Editing a nanobody against Entamoeba profilin-1

The starting design was a 120-residue nanobody set against profilin-1, an actin-binding protein from Entamoeba histolytica. It lay across the helices at the two ends of the target's chain, touching them with all three of its binding loops, CDR1, CDR2 and CDR3. All structures and binding effects described here were computed, not measured in a laboratory.

Target sequence: MSWQSYVDSFLVGAGKGMGGAIIGLQGGVWAASANCTPSAQESVAIGTACASNIAGLQQTGVVIGGKKYMITRVDADEGTAMGKKGAEGISIYKTKQAVIIGYFSDASVSAGQNSDATYKCAKYLMDAGY

Starting nanobody: EVQVVESGGGLVQPGGSLRLSCAASGFPPGTKIDIMGWYRQAPGNQHERVAIIFRNGYTYYPDSVKGRFTISRDNAKNTGYLQMNSLKSEDTAVYYCAADLGPALDKDYWGQGTQVTVSS

This is the structural model for those sequences.
Amino acid sequence: MSWQSYVDSFLVGAGKGMGGAIIGLQGGVWAASANCTPSAQESVAIGTACASNIAGLQQTGVVIGGKKYMITRVDADEGTAMGKKGAEGISIYKTKQAVIIGYFSDASVSAGQNSDATYKCAKYLMDAGY
Amino acid sequence: EVQVVESGGGLVQPGGSLRLSCAASGFPPGTKIDIMGWYRQAPGNQHERVAIIFRNGYTYYPDSVKGRFTISRDNAKNTGYLQMNSLKSEDTAVYYCAADLGPALDKDYWGQGTQVTVSS
Repeated sequence: MSWQSYVDSFLVGAGKGMGGAIIGLQGGVWAASANCTPSAQESVAIGTACASNIAGLQQTGVVIGGKKYMITRVDADEGTAMGKKGAEGISIYKTKQAVIIGYFSDASVSAGQNSDATYKCAKYLMDAGY
Repeated sequence: EVQVVESGGGLVQPGGSLRLSCAASGFPPGTKIDIMGWYRQAPGNQHERVAIIFRNGYTYYPDSVKGRFTISRDNAKNTGYLQMNSLKSEDTAVYYCAADLGPALDKDYWGQGTQVTVSS
């Protein structure tokens, strides 16, 4: 389960209450932590939006596991987005073949720490050609 | 033929240390091992991941061993190491090394295991 190793190490392992997922640009959950598991339908919505127009996420939000996150920041040139639902937050990084989602819920973790962990995972995969 | 071989297991007292080695060989020239990992299995249990290390040196440990176990690797030799300190009786298990070539190849290779016993 090679994809799960990246989620577990870079995202779950980055801090208390952290987690994440890797999904395909056409949908499909390649790996996910229990606290951040998109449904099949949610993965299609996220993947295709990131592939076609990531800026549109500011208007639609992002739904993961039935929870809607309001997207507060998008950088379309970098393929990134950040969102919140109360004390919980997500970071989104699009790569060539996938979307990397970082999740946090613990007060000891900042949005910046979550974004950094998500970037490191995405960077590792992009450097390997994903 | 590809082989993954563990060594360094044995009997040790609580509080003691052991260093496990994992030699991976038999890959075609130019093959890059993406992830090397150590897993353990006690009788009646499923495999538990205890350490992994990525080709760039990034590591992961579960809370049960964090601060006590250190994984390292020598990419030139395709060899991995697990330094186990402050050993406890609950660390008693067969320890397996695994080498994963990455998700594109969807192939991992496992060793036969080496016994680690922590007992008075």

The target offered a patch rich in aromatic rings: W3, Y6 and F10 on its first helix, Y124 on its last, and Y130 at the chain's end. The binder's D34 hydrogen-bonded to Y6 and Y124, while its F54 and P103 nestled among the rings. From the framework, binder R49 formed a salt bridge with target D8. This design was the first running best, and each variant was built on the running best of the moment.

In the N56→S variant, the predicted bond with the target was weaker than in the running best. N56, in CDR2, had rested against target Y124. The variant could not be placed reliably, but serine may have been too short to keep that contact.

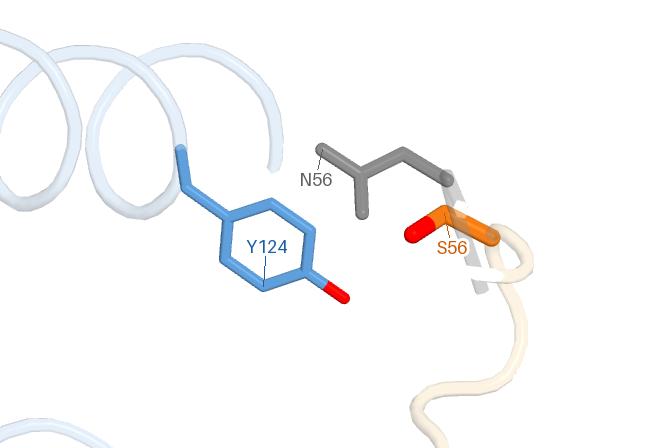
N56→S beside target Y124, with the old side chain in gray, the new one in orange and the target in blue. Here and below, any dashes link polar atoms that lie close in one sampled model; some don't hold up in repeat predictions, and the text doesn't count them.

The G102→R variant was predicted to bind the target worse. This CDR3 glycine had only grazed target S2 and Y6. Where the arginine went was uncertain, though a long, charged chain may have been hard to accommodate there.

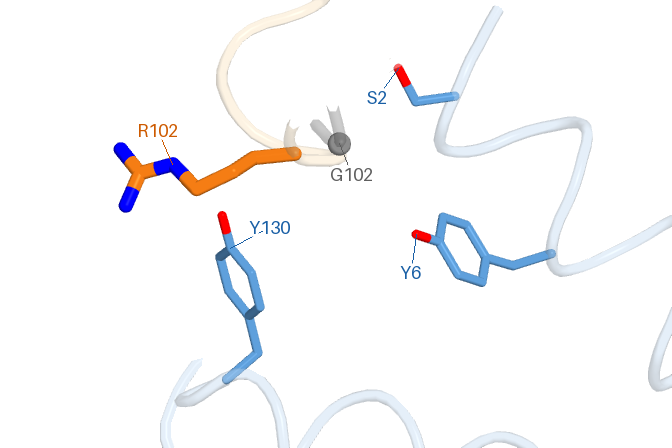
G102→R with target S2, Y6 and Y130.

Computed affinity after P103→M stood below that of the running best. The CDR3 proline had fitted against target S2, W3, Y6 and Y130. No dependable structure emerged, but trading a rigid ring for a flexible chain could have loosened that fit.

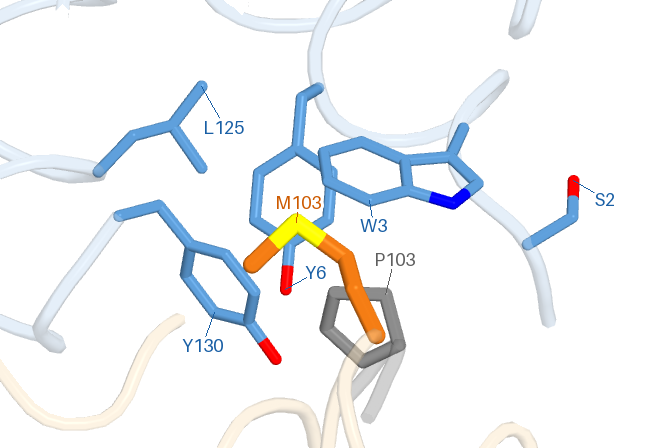
P103→M with target S2, W3, Y6, L125 and Y130.

Taking on R55→L, D100→H and A104→D together left predicted binding about unchanged. In CDR2, R55 had brushed target Y124. In CDR3, D100 had hydrogen-bonded to target S2, and A104 had made a backbone hydrogen bond with target Y130. The new contacts were unresolved, leaving the tie unexplained, and the starting design stayed.

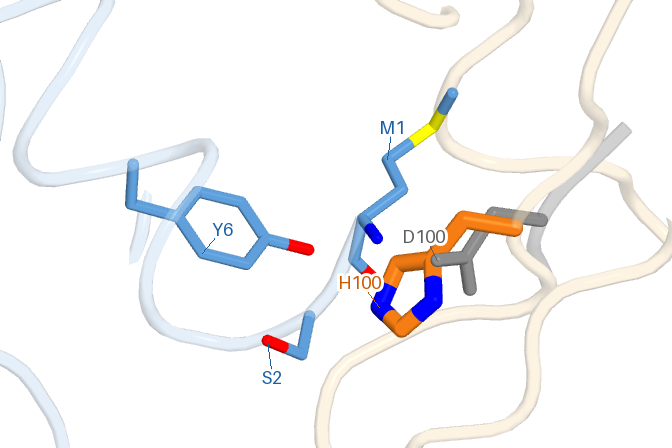
D100→H with target M1, S2 and Y6.

The D34→K variant was modelled as engaging the target less strongly than the running best did. Aspartate at this CDR1 position could accept hydrogen bonds from the hydroxyls of target Y6 and Y124. A lysine side chain cannot, which probably mattered, although its placement was uncertain.

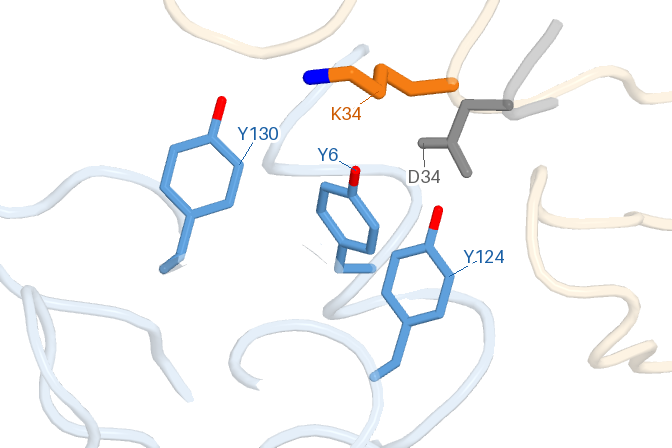
D34→K with target Y6, Y124 and Y130.

In the computed complex, the variant with F54→L, D100→N and D106→G bound more favorably than the running best. In CDR2, leucine kept the phenylalanine's contacts with target Y6, S9, F10 and Y124. In CDR3, position 100 lost its charge and exchanged a hydrogen bond to target S2 for contact with M1, while position 106 had no lasting contact before or after.

Elsewhere, binder I35 settled against target S2 and S5, binder I52 reached S5, and binder Y60 left target G13. A smaller side chain and less negative charge may have helped the binder seat itself, but no edit could be credited alone. All three were carried forward.

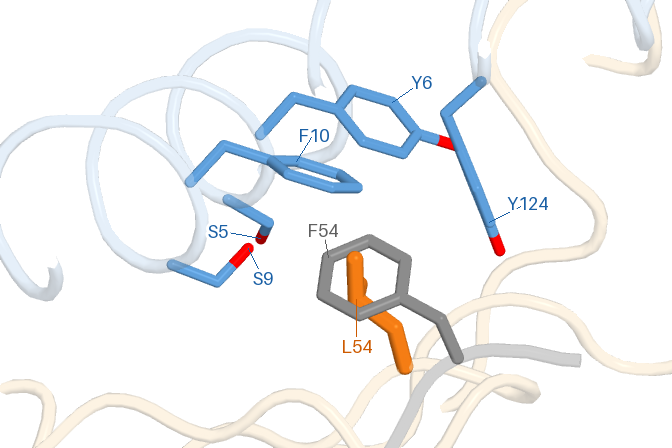
F54→L with target S5, Y6, S9, F10 and Y124.

With K32→N, L54→F and A104→E, the predicted bond was far weaker than in the running best. K32, in CDR1, had made no stable contact, L54 had sat between the target's helices, and A104 had lain against target Y130. Restoring the ring or putting a charge near Y130 might have hurt, but there was no trustworthy structure to consult.

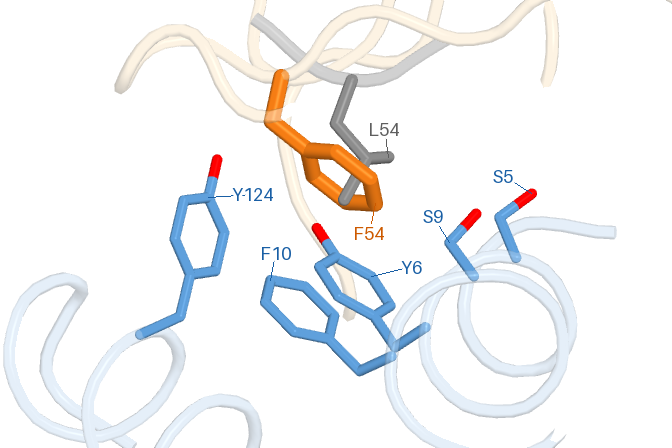
L54→F with target S5, Y6, S9, F10 and Y124.

The variant combining R55→L, N100→H and A104→D was predicted to bind far worse, and its position on the target was unclear. The replaced residues had touched target Y124 (lightly), M1 and Y130, respectively. The same three new residues had made little difference in the starting design, a reminder that an outcome depends on the design being edited.

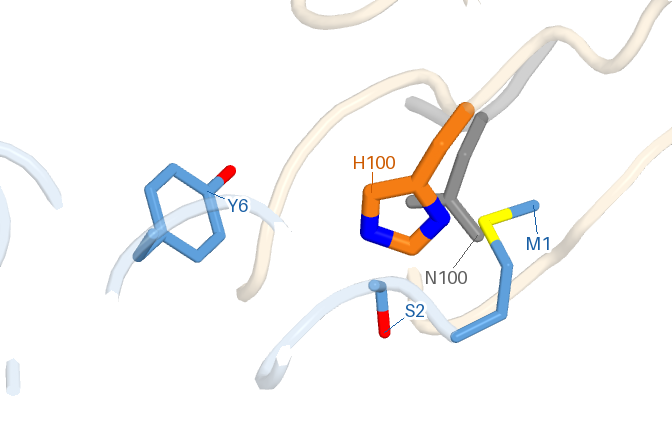
N100→H with target M1, S2 and Y6.

Expected affinity after G37→W, L54→H and A104→V stood far below that of the running best. G37, in CDR1, had just reached target M1, so there may have been little room for tryptophan. Histidine also brought polarity to the leucine's place among the target's rings, and valine added bulk near target Y130. Without a reliable structure, each remained a suspect.

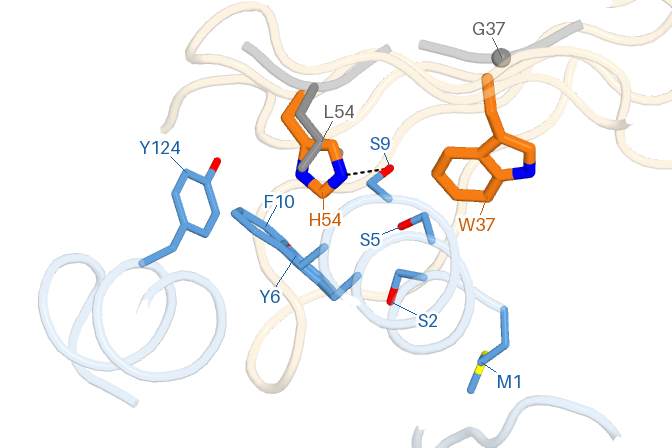
L54→H and G37→W with target residues including M1, Y6, F10 and Y124.

Giving the binder P103→T produced essentially no change in predicted binding. Proline had leaned on target W3, Y6 and Y130, whereas threonine only skimmed Y130, and binder I35, Y39 and A98 lost contact with target M1. In apparent compensation, binder L105 met target W3 and made a backbone hydrogen bond with Y130, while binder D108 hydrogen-bonded to the backbone of M1. The edit was not kept.

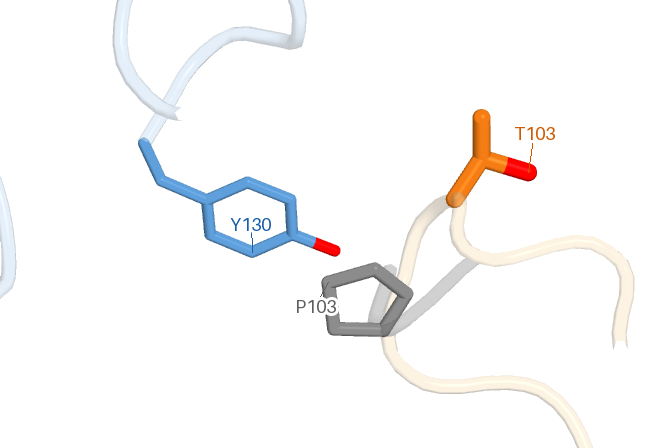
P103→T near target Y130, with the old binder laid onto the new pose.

The Y60→H variant was predicted to engage the target far less strongly than the running best did. This CDR2 tyrosine had lain along target D8, S9 and V12. The new arrangement was uncertain, but histidine's smaller, more polar ring plausibly covered that stretch of helix less well.

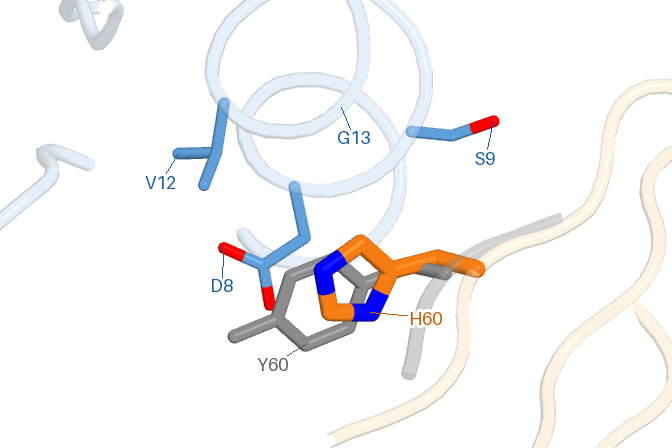
Y60→H with target D8, S9, V12 and G13.

In the modelled complex, the G102→F variant bound far more favorably than the running best. Where glycine had hardly met target Y6, phenylalanine pressed against D127 and A128 on the target's last helix. Binder P103 moved from target W3 to A128, and binder N100 gained hydrogen bonds to target S2 and Y6, although binder I35 and A98 let go of target M1. The flat, nonpolar ring probably buried surface that glycine could not reach and that suited the earlier arginine poorly. The edit was carried forward.

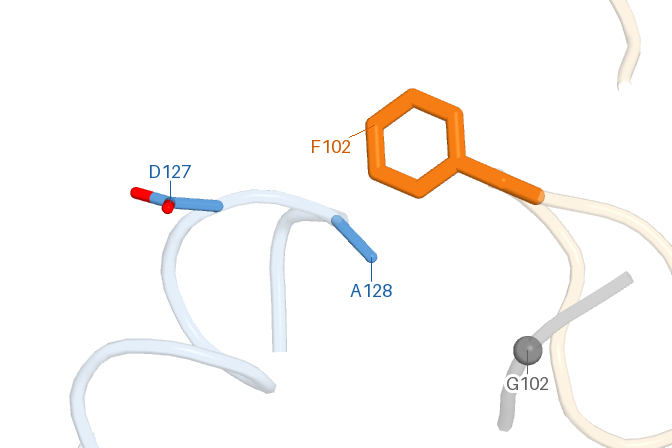
G102→F with target D127 and A128, with the old binder laid onto the new pose.

In the variant carrying I35→V, P103→L and D108→W, the computed bond was far weaker than in the running best. I35, in CDR1, had touched target S2, S5 and Y6, and P103 had touched target A128. D108, in CDR3, had hydrogen-bonded to target S2 and the backbone of M1. Losing that polar hold was one plausible cause, but the edits came together and gave no clear structure.

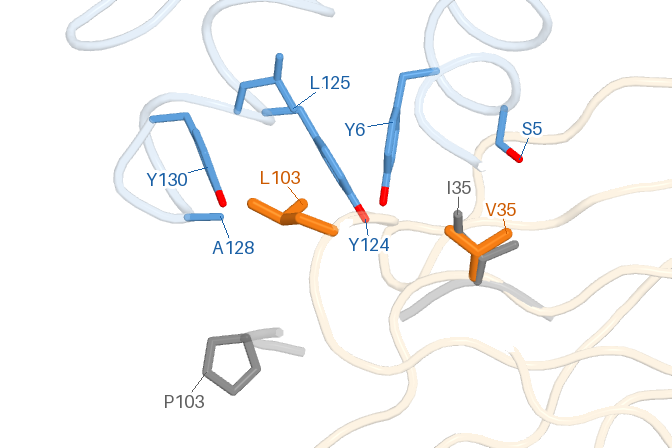
P103→L and I35→V with target residues including S5, Y6, A128 and Y130, with the old binder laid onto the new pose.

The variant with D34→H, F102→R and G106→E was expected to bind far worse. It replaced the aspartate bonded to target Y6 and Y124, the ring on target D127 and A128, and a glycine lightly touching target W3 and Y130. Its contacts could not be settled, though earlier single edits cast suspicion on the first two changes.

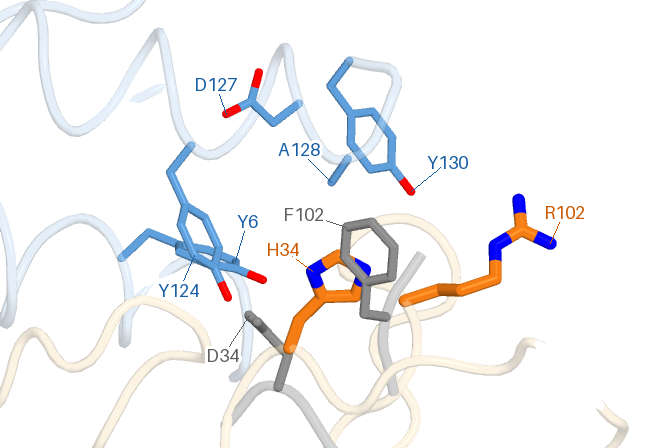
D34→H and F102→R with target Y6, Y124, D127, A128 and Y130.

Predicted affinity after I35→S stood above that of the running best. Isoleucine had pressed on target S2, S5 and Y6, while serine only brushed M1, S5 and Y6. The gains came elsewhere: binder R55 formed a salt bridge with target D127, A98 returned to target M1, and G106 made a backbone hydrogen bond with target S2. In exchange, binder L54 left target Y124, Y60 left target S9, and N100 lost its bond to target S2. The smaller side chain may have let the interface resettle, and it was kept.

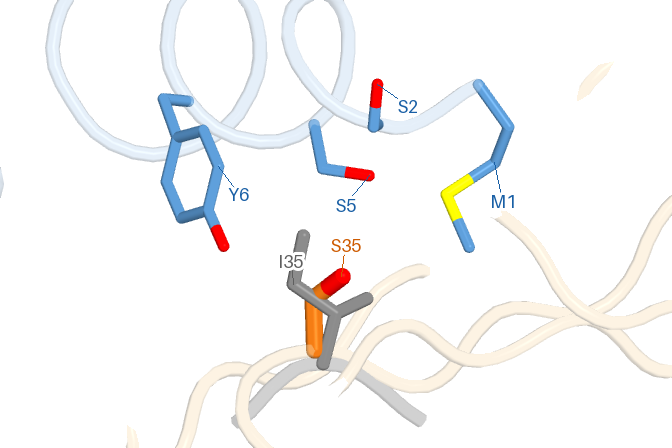
I35→S with target M1, S2, S5 and Y6.

Introducing F102→I brought a large loss of predicted binding. Isoleucine found no lasting contact where the ring had covered target D127 and A128. The salt bridge from binder R55 disappeared, as did A98's contact with target M1 and N100's bond to target Y6. New contacts from binder D34 to target Y6 and from P103 to target Y130 did not make up the difference. Hydrophobicity alone seemed insufficient without the ring's reach and shape.

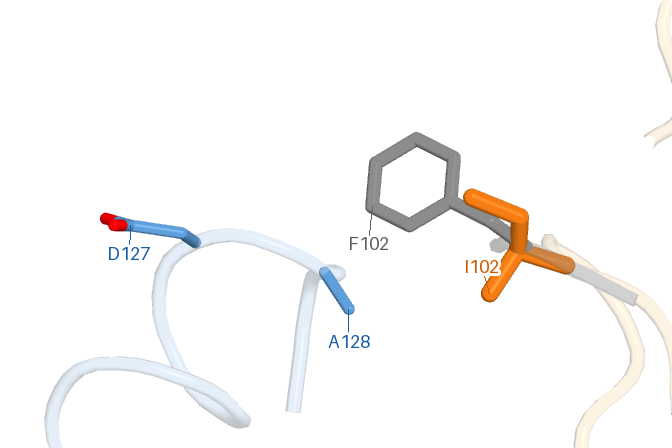
F102→I with target D127 and A128.

The G106→E variant was computed to engage the target about as strongly as the running best did. Glutamate lay against target W3 and hydrogen-bonded to Y130, which also gained a backbone hydrogen bond with binder P103. However, the glycine's bond to target S2 went, along with binder R55's salt bridge, A98's contact with target M1 and D108's bond to the M1 backbone. The changes apparently cancelled, and glycine stayed.

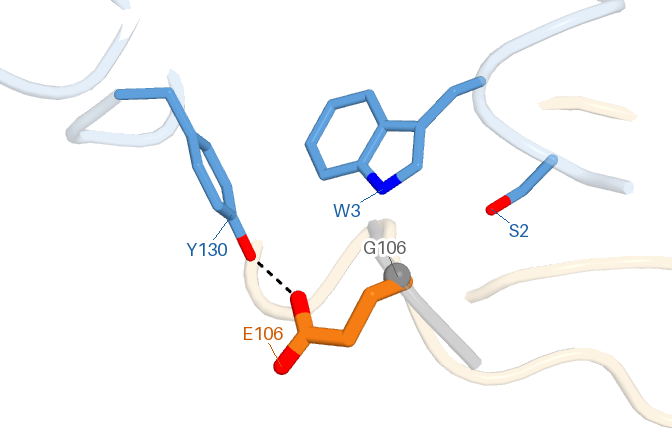
G106→E with target S2, W3 and Y130.

The best design overall carried I35→S, F54→L, D100→N, G102→F and D106→G. It was predicted to bind far better than the start, with a confidently modelled interface.

Final nanobody: EVQVVESGGGLVQPGGSLRLSCAASGFPPGTKIDSMGWYRQAPGNQHERVAIILRNGYTYYPDSVKGRFTISRDNAKNTGYLQMNSLKSEDTAVYYCAANLFPALGKDYWGQGTQVTVSS

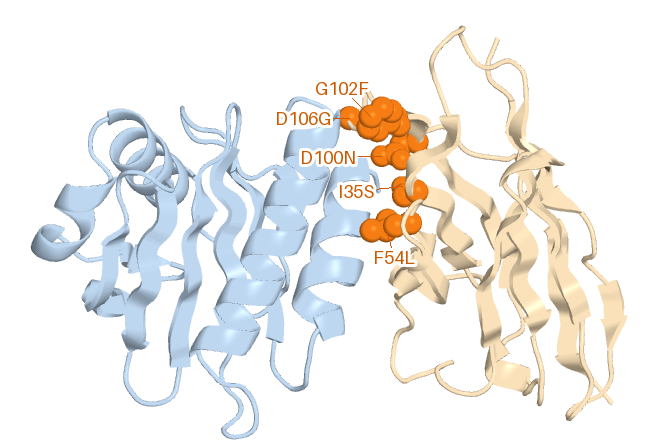
The whole final complex, with the target in pale blue, the binder in pale orange and the side chains that differ from the start as orange spheres.

Against this target, the predictions favored a binder that covered both terminal helices. Along the first, that meant nonpolar or aromatic side chains at binder I52, L54, Y58 and Y60, with R49 pairing with target D8. On the last, it meant an aromatic ring at binder position 102 over target D127 and A128, supported by N56 on target Y124 and R55 paired with D127. Binder D34 bridged the helices as a hydrogen bond acceptor for target Y6 and Y124, L105 lay among target W3, Y6 and Y130, and D108 held target M1 and S2.

The predictions also favored a small serine at binder position 35, while L54, N100 and G106 earned their places only as a group. They argued against lysine at 34, serine at 56, histidine at 60, arginine or isoleucine at 102, and methionine at 103, though threonine was tolerated there. Above all, they favored judging an edit by the whole interface, since a side chain could give up contacts of its own while the design improved.